# Walking a nanobody onto ribosome-binding factor A, one round at a time

The target is bacterial ribosome-binding factor A, a small protein that helps the small ribosomal subunit mature. The binder is a nanobody, a single antibody domain that usually grips its target with three loops, CDR1 to CDR3. Nothing below was measured in a binding experiment: structures and effects alike are computed predictions.

Target sequence: MSIKHERLEGTILKEVSEILSTVIKNPKYGFVTVTDVQVTRDISFANIYVSFLNTKDVKSQDRLEELKRVKGVVRGELAKRLKIRKVPELIFKIDDSIDKGNRIEEILEDLKKTKE

Starting nanobody: EVQLVESGGGLVQPGGSLRLSCAASGFDFYLFLMAWFRQAPGKEREGVSGIISYLGLTYYADSVKGRFTISSDNAKNTVYLQMNSLRPEDTAVYYCARPRRRSKRGRLSEEDFYWGKGTLVTVSS

Here is the predicted structure of the unmutated complex.
Amino acid sequence: MSIKHERLEGTILKEVSEILSTVIKNPKYGFVTVTDVQVTRDISFANIYVSFLNTKDVKSQDRLEELKRVKGVVRGELAKRLKIRKVPELIFKIDDSIDKGNRIEEILEDLKKTKE
Amino acid sequence: EVQLVESGGGLVQPGGSLRLSCAASGFDFYLFLMAWFRQAPGKEREGVSGIISYLGLTYYADSVKGRFTISSDNAKNTVYLQMNSLRPEDTAVYYCARPRRRSKRGRLSEEDFYWGKGTLVTVSS
Repeated sequence: MSIKHERLEGTILKEVSEILSTVIKNPKYGFVTVTDVQVTRDISFANIYVSFLNTKDVKSQDRLEELKRVKGVVRGELAKRLKIRKVPELIFKIDDSIDKGNRIEEILEDLKKTKE
Repeated sequence: EVQLVESGGGLVQPGGSLRLSCAASGFDFYLFLMAWFRQAPGKEREGVSGIISYLGLTYYADSVKGRFTISSDNAKNTVYLQMNSLRPEDTAVYYCARPRRRSKRGRLSEEDFYWGKGTLVTVSS
């Protein structure tokens, strides 16, 4: 993974987060948080992992489907903000792994088992 | 180029306090897990605390919960570790670290991190 590729993923994370805040206007669905971005090596696709916070009444899968309906708008706005020739297709995914807090704990504990 | 520079270590009596700083450059630290590790003489490096600033998430090892506080200043690209109620067993070299990849799952080793040079904390009566 190159530093340039890493910077692209970070830029996409920041820009998509900002774009989604303007596109998602229904307070019933709460906040959409972008938790990670993974761009394929050839920059054809960007996996946008999201978490839906501060809502009690709507299933995450239903909110994901609503997010998919605005994918084209989000990508269009992203393209305007990115000054690169190739803009990846966006794939929205629910962050369904371990709680981010648990992931921090795992990362810190893994270091006790050096690969030496 | 990714650089992490720790500061703020020193000699302190038991029950005292120190504040460590980690100045980060070459990347937007706000988007990454930033962590403190420590290594006492003759022991393996162990995780102390971590923060993911843009998610507002923090972690503390059980041995330091309630005594240490991790925080960040995004304008200065700097992570802090406030250490209160220090004990002799907190004596170690403290390292600032960042994973090389933001989204690597599974087992990590020391080679999977960028490391600072370390700052020595000595807690002695």

Residues are numbered sequentially along each chain, so the numbers won't match standard antibody schemes.

The site combines helices and strands. Helix residues L13, I104, I107, L108 and L111 offer greasy surface, joined by I98 from a loop. Around them lie acidic residues (E6, E9, D36, D95, E105, D110) and basic ones (K14, R103, K115). Strand residues T33 to Q38 add polar groups and exposed backbone. Each round below tested its mutations on the best design so far.

## Round 1: R100→L + K104→F

Here's what R100→L + K104→F was predicted to do to this binder: it kept affinity about unchanged. Both residues sit in CDR3. The starting complex had no reliable modeled placement, so the old contacts are unknown. In the new model, L100 only grazed the target's E6, while F104 lay against R103 and I107 and its backbone hydrogen-bonded to R103. Those contacts suit a greasy ring, but they came with no predicted gain. The starting design stayed the best.

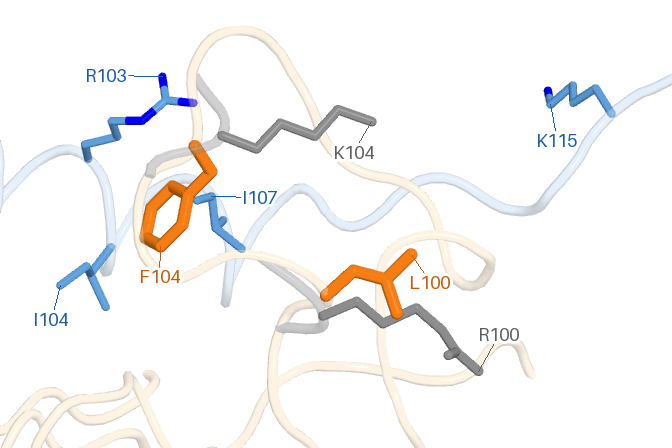
Close-up of R100→L and K104→F, with the old side chains in gray, the new ones in orange and the target's R103, I104, I107 and K115 in blue. In every panel, a dashed line is a polar contact in that particular model; the discussion ignores those that don't recur across predictions.

## Round 2: D28→Y + R105→K + F113→Y

When D28→Y + R105→K + F113→Y was modeled, the complex with the target was predicted to be destabilized. The first mutation is in CDR1, the others in CDR3. Neither the old nor the new complex gave a trustworthy placement, so contacts can't explain the drop, and the three mutations can't be told apart. None was kept.

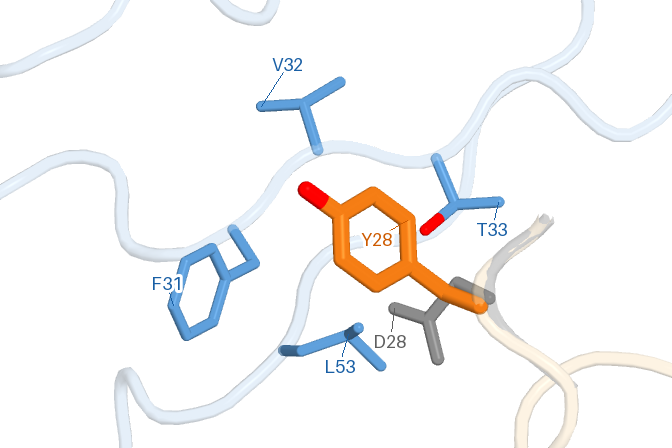
Close-up of D28→Y, with the old binder laid onto the new pose and the target's F31, V32, T33 and L53 drawn.

## Round 3: F29→V + Y54→H + K104→F

For the binder carrying F29→V + Y54→H + K104→F, association with the target was predicted to be favored over the best design so far. V29, in CDR1, made no lasting contact. H54, in CDR2, rested on the target's L13. F104 made the same contacts with R103 and I107 as in Round 1, where they brought no gain, so F104 can't simply be given the credit. All three mutations were carried forward.

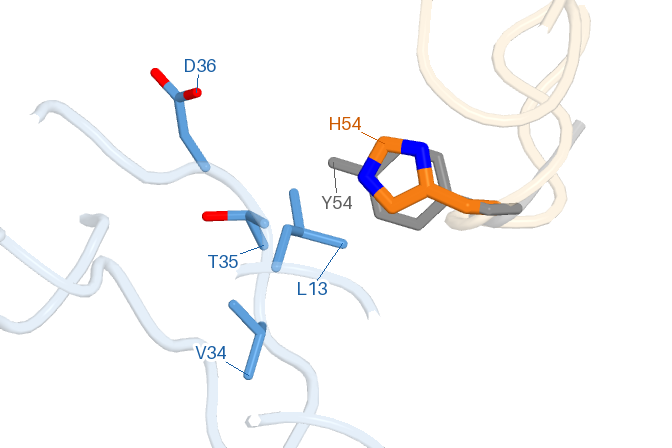
Close-up of Y54→H, with the target's L13, V34, T35 and D36 drawn.

## Round 4: Y59→F

Y59→F was predicted to render the binder less potent at binding the target. Y59, in CDR2, had lain against the target's I104, E105 and L108. The mutation removes only a hydroxyl group, yet the model lost its reliable placement. The old contacts don't show what that hydroxyl was doing, so the cause stays open. Y59 was retained.

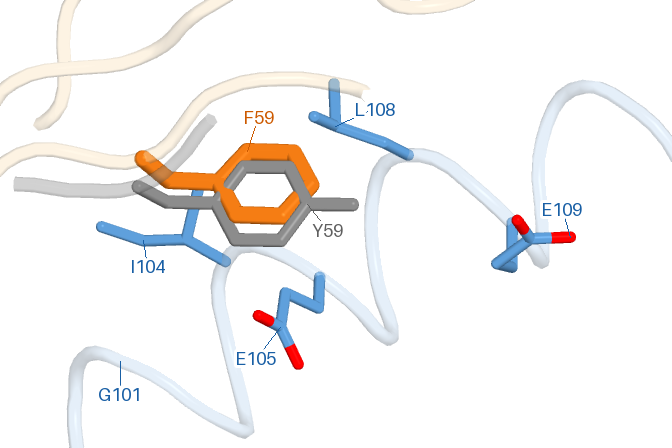
Close-up of Y59→F, with the target's G101, I104, E105, L108 and E109 drawn.

## Round 5: L33→W

Here's what L33→W was predicted to do to this binder: it lowered affinity. L33, in CDR1, had nestled against the target's I104 and I107, a natural greasy match. With tryptophan there, no dependable placement emerged. Tryptophan is also largely greasy, so the likelier problem is its size. L33 stayed.

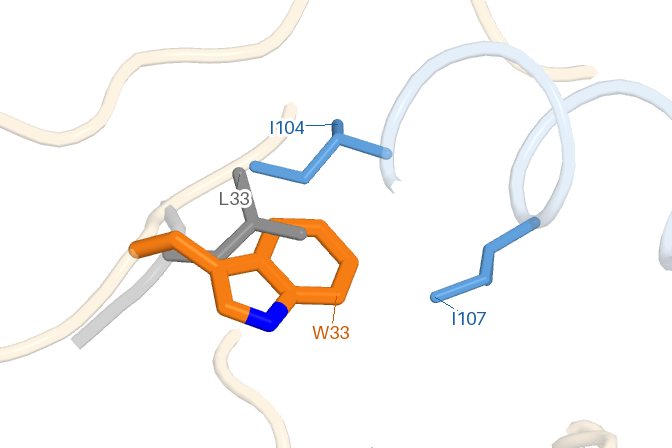
Close-up of L33→W, with the target's I104 and I107 drawn.

## Round 6: Y59→A + R100→K

When Y59→A + R100→K was modeled, the complex was predicted to be more or less unaffected. A59 still touched the target's I104 and E105 but no longer reached L108. K100 kept the positive charge and the same faint contact with E6. Elsewhere, the binder's R107 let go of D110. Set beside Round 4, this is a puzzle: the smaller change at position 59 was predicted to hurt, while a larger one, paired with R100→K, was not. The contacts don't resolve it. Neither mutation was adopted.

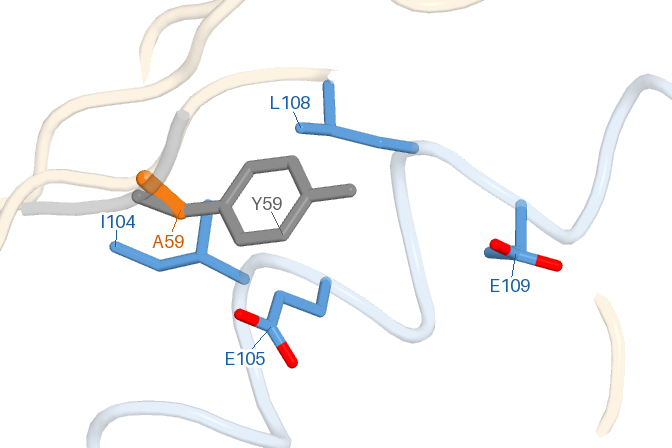
Close-up of Y59→A, with the target's I104, E105, L108 and E109 drawn.

## Round 7: G50→M + S103→H

For the binder carrying G50→M + S103→H, association was predicted to be disfavored relative to the best design so far. G50, in CDR2, had sat at the edge of the target's I104 and L108. S103, in CDR3, had hydrogen-bonded to D36 and Q38. With both changed, the placement was no longer reliable. Both new side chains are much bulkier, which may have crowded the contact, but the round can't say which did the harm. G50 and S103 remained.

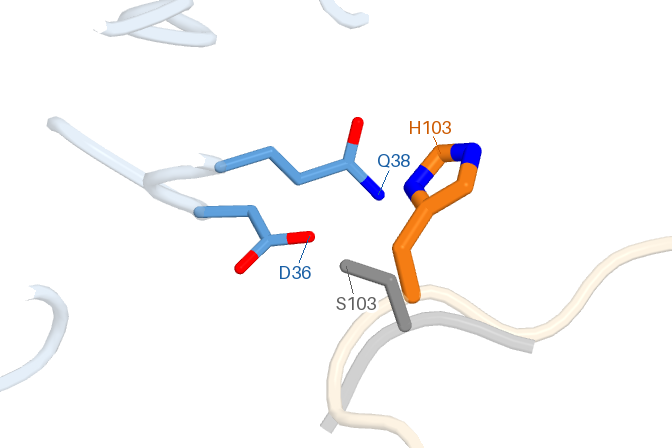
Close-up of S103→H, with the target's D36 and Q38 drawn.

## Round 8: R102→Y + R105→K + G106→L

R102→Y + R105→K + G106→L was predicted to render the binder far less potent at binding the target. All three lie in CDR3. R102 had hovered near the target's E6, E9, G10 and D36, R105 near Y49 and R103, and G106 near D110. The new model had no reliable placement. Swapping R102 for tyrosine removes a positive charge from acidic surroundings, a plausible contributor, though the other two mutations could matter as much. All three were dropped.

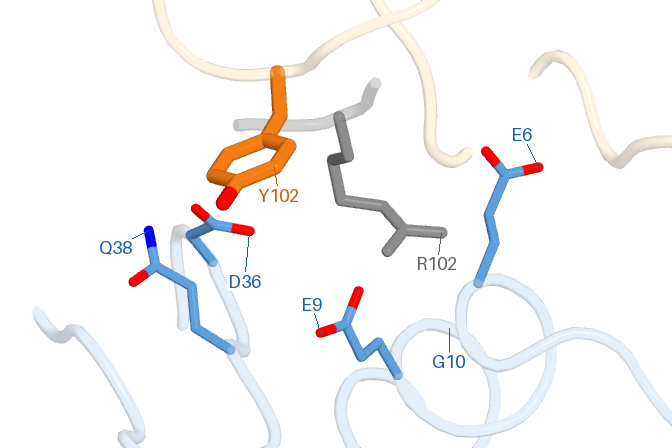
Close-up of R102→Y, with the variant laid onto the earlier design's pose and the target's E6, E9, G10, D36 and Q38 drawn.

## Round 9: L108→F + E111→D

Here's what L108→F + E111→D was predicted to do to this binder: it raised affinity by a large margin. Both are in CDR3. F108 kept what the binder's L108 had, contact with the target's I107 and a backbone hydrogen bond to D110. D111, like E111, made no lasting contact. The differences lay elsewhere: A35 now met the target's L108, F104 reached I98, and R105 formed a salt bridge with D95. In exchange, S103 lost its hydrogen bond to D36, and F113 its contact with I107. Perhaps the larger ring at 108 helped CDR3 settle, but the two mutations weren't separated. Both were carried forward.

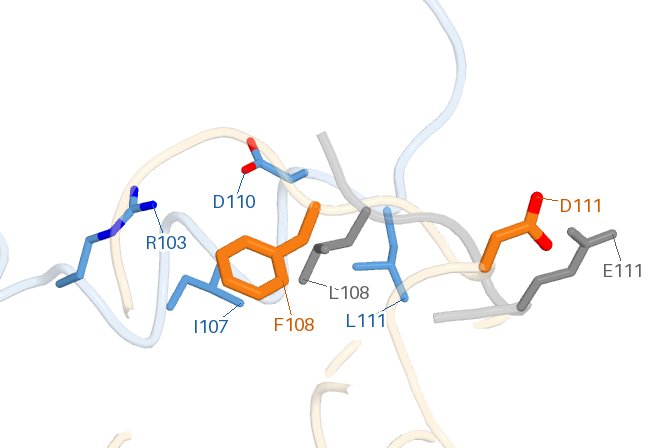
Close-up of L108→F and E111→D, with the target's R103, I107, D110 and L111 drawn.

## Round 10: F113→P

When F113→P was modeled, the complex was predicted to be strongly destabilized. P113 still touched the target's L111, as F113 had. But R102 moved off D36, F104 left I98, and G106 lost its backbone hydrogen bond to R103. New contacts, including one from H54 to the backbone of T35, didn't make up for this. Proline is rigid and lacks the aromatic ring, so it may have disturbed the loop around it. F113 was kept.

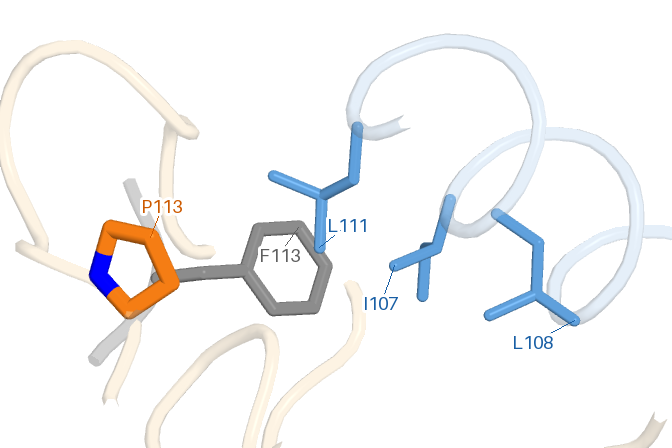
Close-up of F113→P, with the target's I107, L108 and L111 drawn.

## Round 11: H54→Y + R107→Q

For the binder carrying H54→Y + R107→Q, association was predicted to be favored over the best design so far. Y54, the starting residue restored, stayed against the target's L13 and T35, and its side chain added a hydrogen bond to the backbone of T35. Q107 lay more firmly against D110 than R107 had. Tyrosine can offer a greasy ring and a polar hydroxyl together, which suits this spot, but the share due to each mutation is unknown. Both were carried forward.

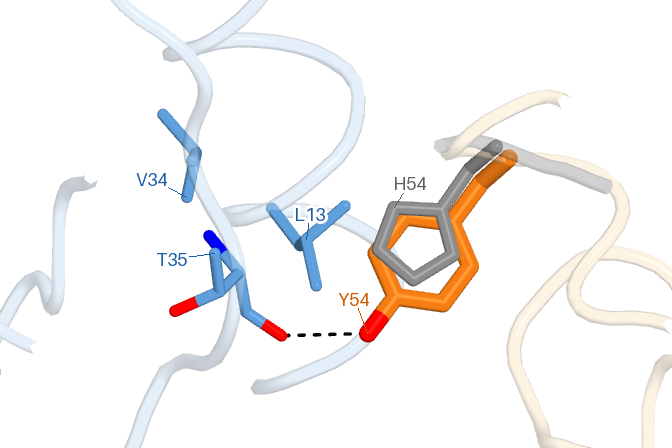
Close-up of H54→Y, with the target's L13, V34 and T35 drawn.

## Round 12: L31→N + Y54→V

L31→N + Y54→V was predicted to render the binder far less potent at binding the target. L31, in CDR1, had rested on the target's G10 and K14, while Y54 held L13 and T35. The reliable placement vanished. Asparagine gives up greasy surface, and valine can't form tyrosine's side-chain hydrogen bond; either loss, or both, could be responsible. L31 and Y54 stayed.

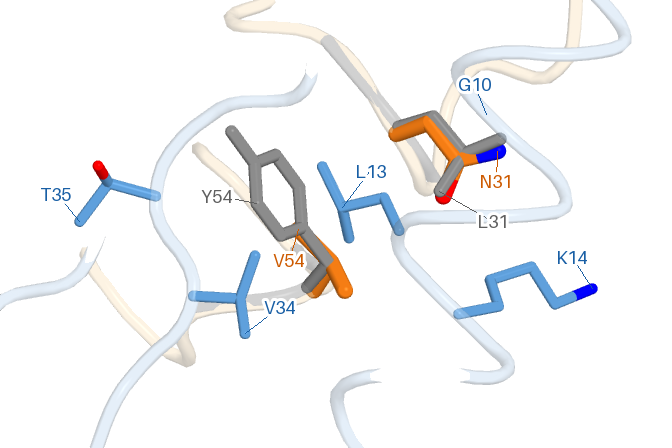
Close-up of L31→N and Y54→V, with the variant laid onto the earlier design's pose and the target's G10, L13, K14, V34 and T35 drawn.

## Round 13: R100→L

Here's what R100→L, this time alone, was predicted to do to this binder: it raised affinity. R100 had made no lasting contact, and L100 merely brushed the target's E6. Other residues shifted more. R102 gained contact with L13 but lost a hydrogen bond to the backbone of E6; S109 and D112 both reached K115, the latter through a salt bridge; Q107 and F108 lost contacts with D110. This mix doesn't plainly explain the gain. L100 was carried forward.

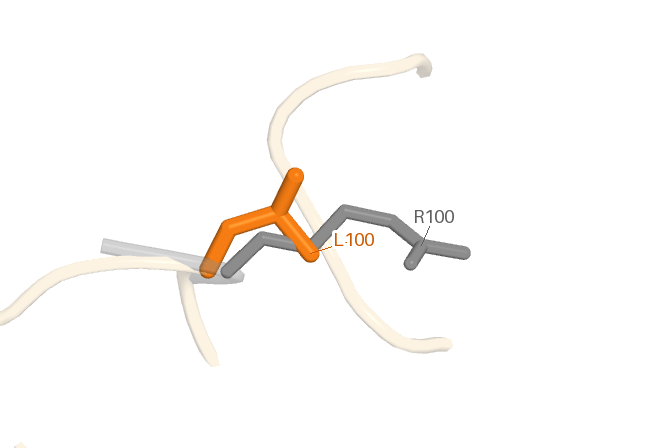
Close-up of R100→L, with no target residue near enough to be drawn.

## Round 14: L33→Y

When L33→Y was modeled, the complex was predicted to be strongly destabilized. Y33 touched both I104 and I107 of the target, where L33 had touched only I107. Yet A35 lost L108, R105 lost its packing against D95, and S109 lost K115. As with tryptophan in Round 5, a bulky ring probably fits poorly here, pushing neighbors out of place. L33 stayed.

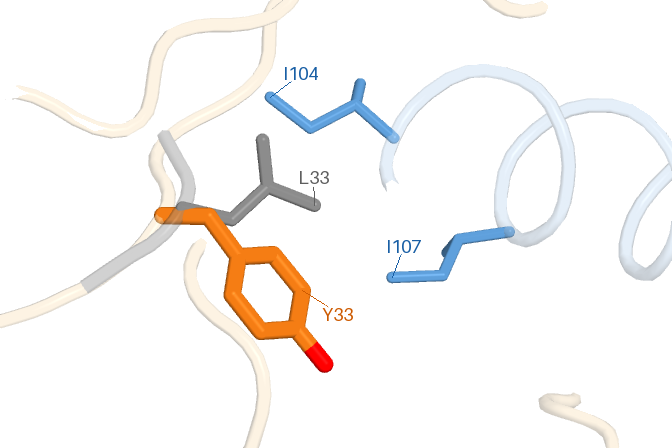
Close-up of L33→Y, with the target's I104 and I107 drawn.

## Round 15: L55→Y

For the binder carrying L55→Y, association was predicted to be strongly disfavored relative to the best design so far. L55, in CDR2, had pressed against the target's I98, greasy side chain to greasy side chain. With tyrosine, no reliable placement remained. The new side chain is larger and more polar, and either property may be at fault. L55 was retained.

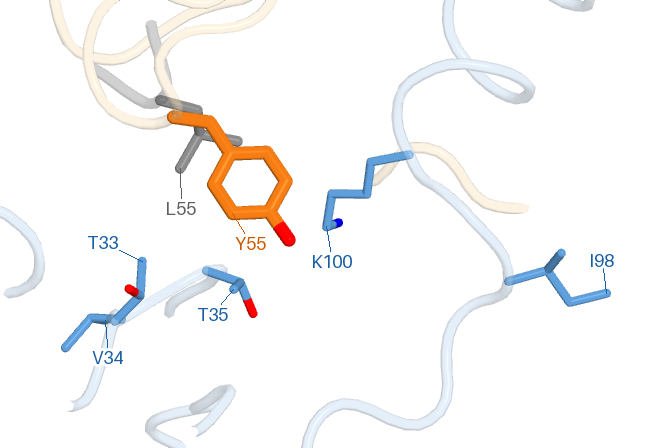
Close-up of L55→Y, with the target's T33, V34, T35, I98 and K100 drawn.

## The final design

The best design overall is the one from Round 13. It differs from the start by F29→V, R100→L, K104→F, R107→Q, L108→F and E111→D, and is predicted to bind far better.

Final nanobody: EVQLVESGGGLVQPGGSLRLSCAASGFDVYLFLMAWFRQAPGKEREGVSGIISYLGLTYYADSVKGRFTISSDNAKNTVYLQMNSLRPEDTAVYYCARPLRRSFRGQFSEDDFYWGKGTLVTVSS

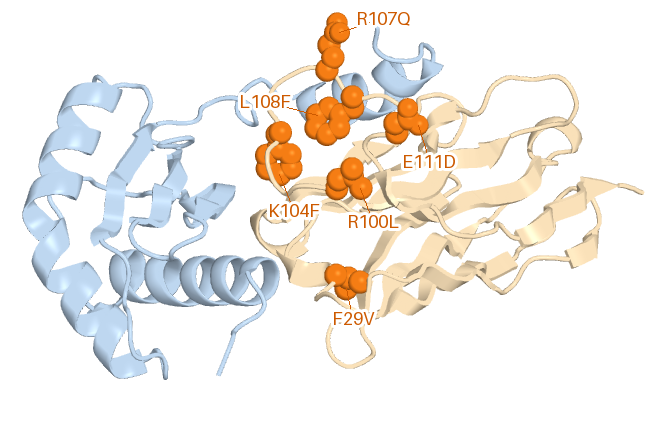
The whole final complex, with the target in pale blue, the binder in pale orange and the side chains that differ from the start as orange spheres.

## What this target wants from a binder

The predictions favor a greasy center. In the final model, L33, F104 and F108 of the binder meet the target's I107, L55 meets I98, and A35 and F113 meet L108. Position 33 appears to want a compact greasy side chain, since both larger aromatics were predicted to hurt. L55 is also best left alone, though only tyrosine was tried there. Phenylalanine is favored at 104 and 108, but neither was tested alone.

Around that center, the predictions favor matched charges: R98 with E6, R102 with D36, R105 with D95, D28 with K14, and D112 with K115. Replacing R102, R105 or D28 occurred only in losing combinations, so their individual worth is likely but unproven. Tyrosine at 54 looks well suited to L13 and the backbone of T35, again with shared credit.

The predictions advise against proline at 113, bulky rings at 33, and tyrosine at 55. They also advise caution at 59, where phenylalanine was predicted to hurt but alanine, in company, was not. Finally, R100→L looked neutral beside one mutation and helpful later on its own, a reminder that a mutation's predicted value depends on the design that carries it.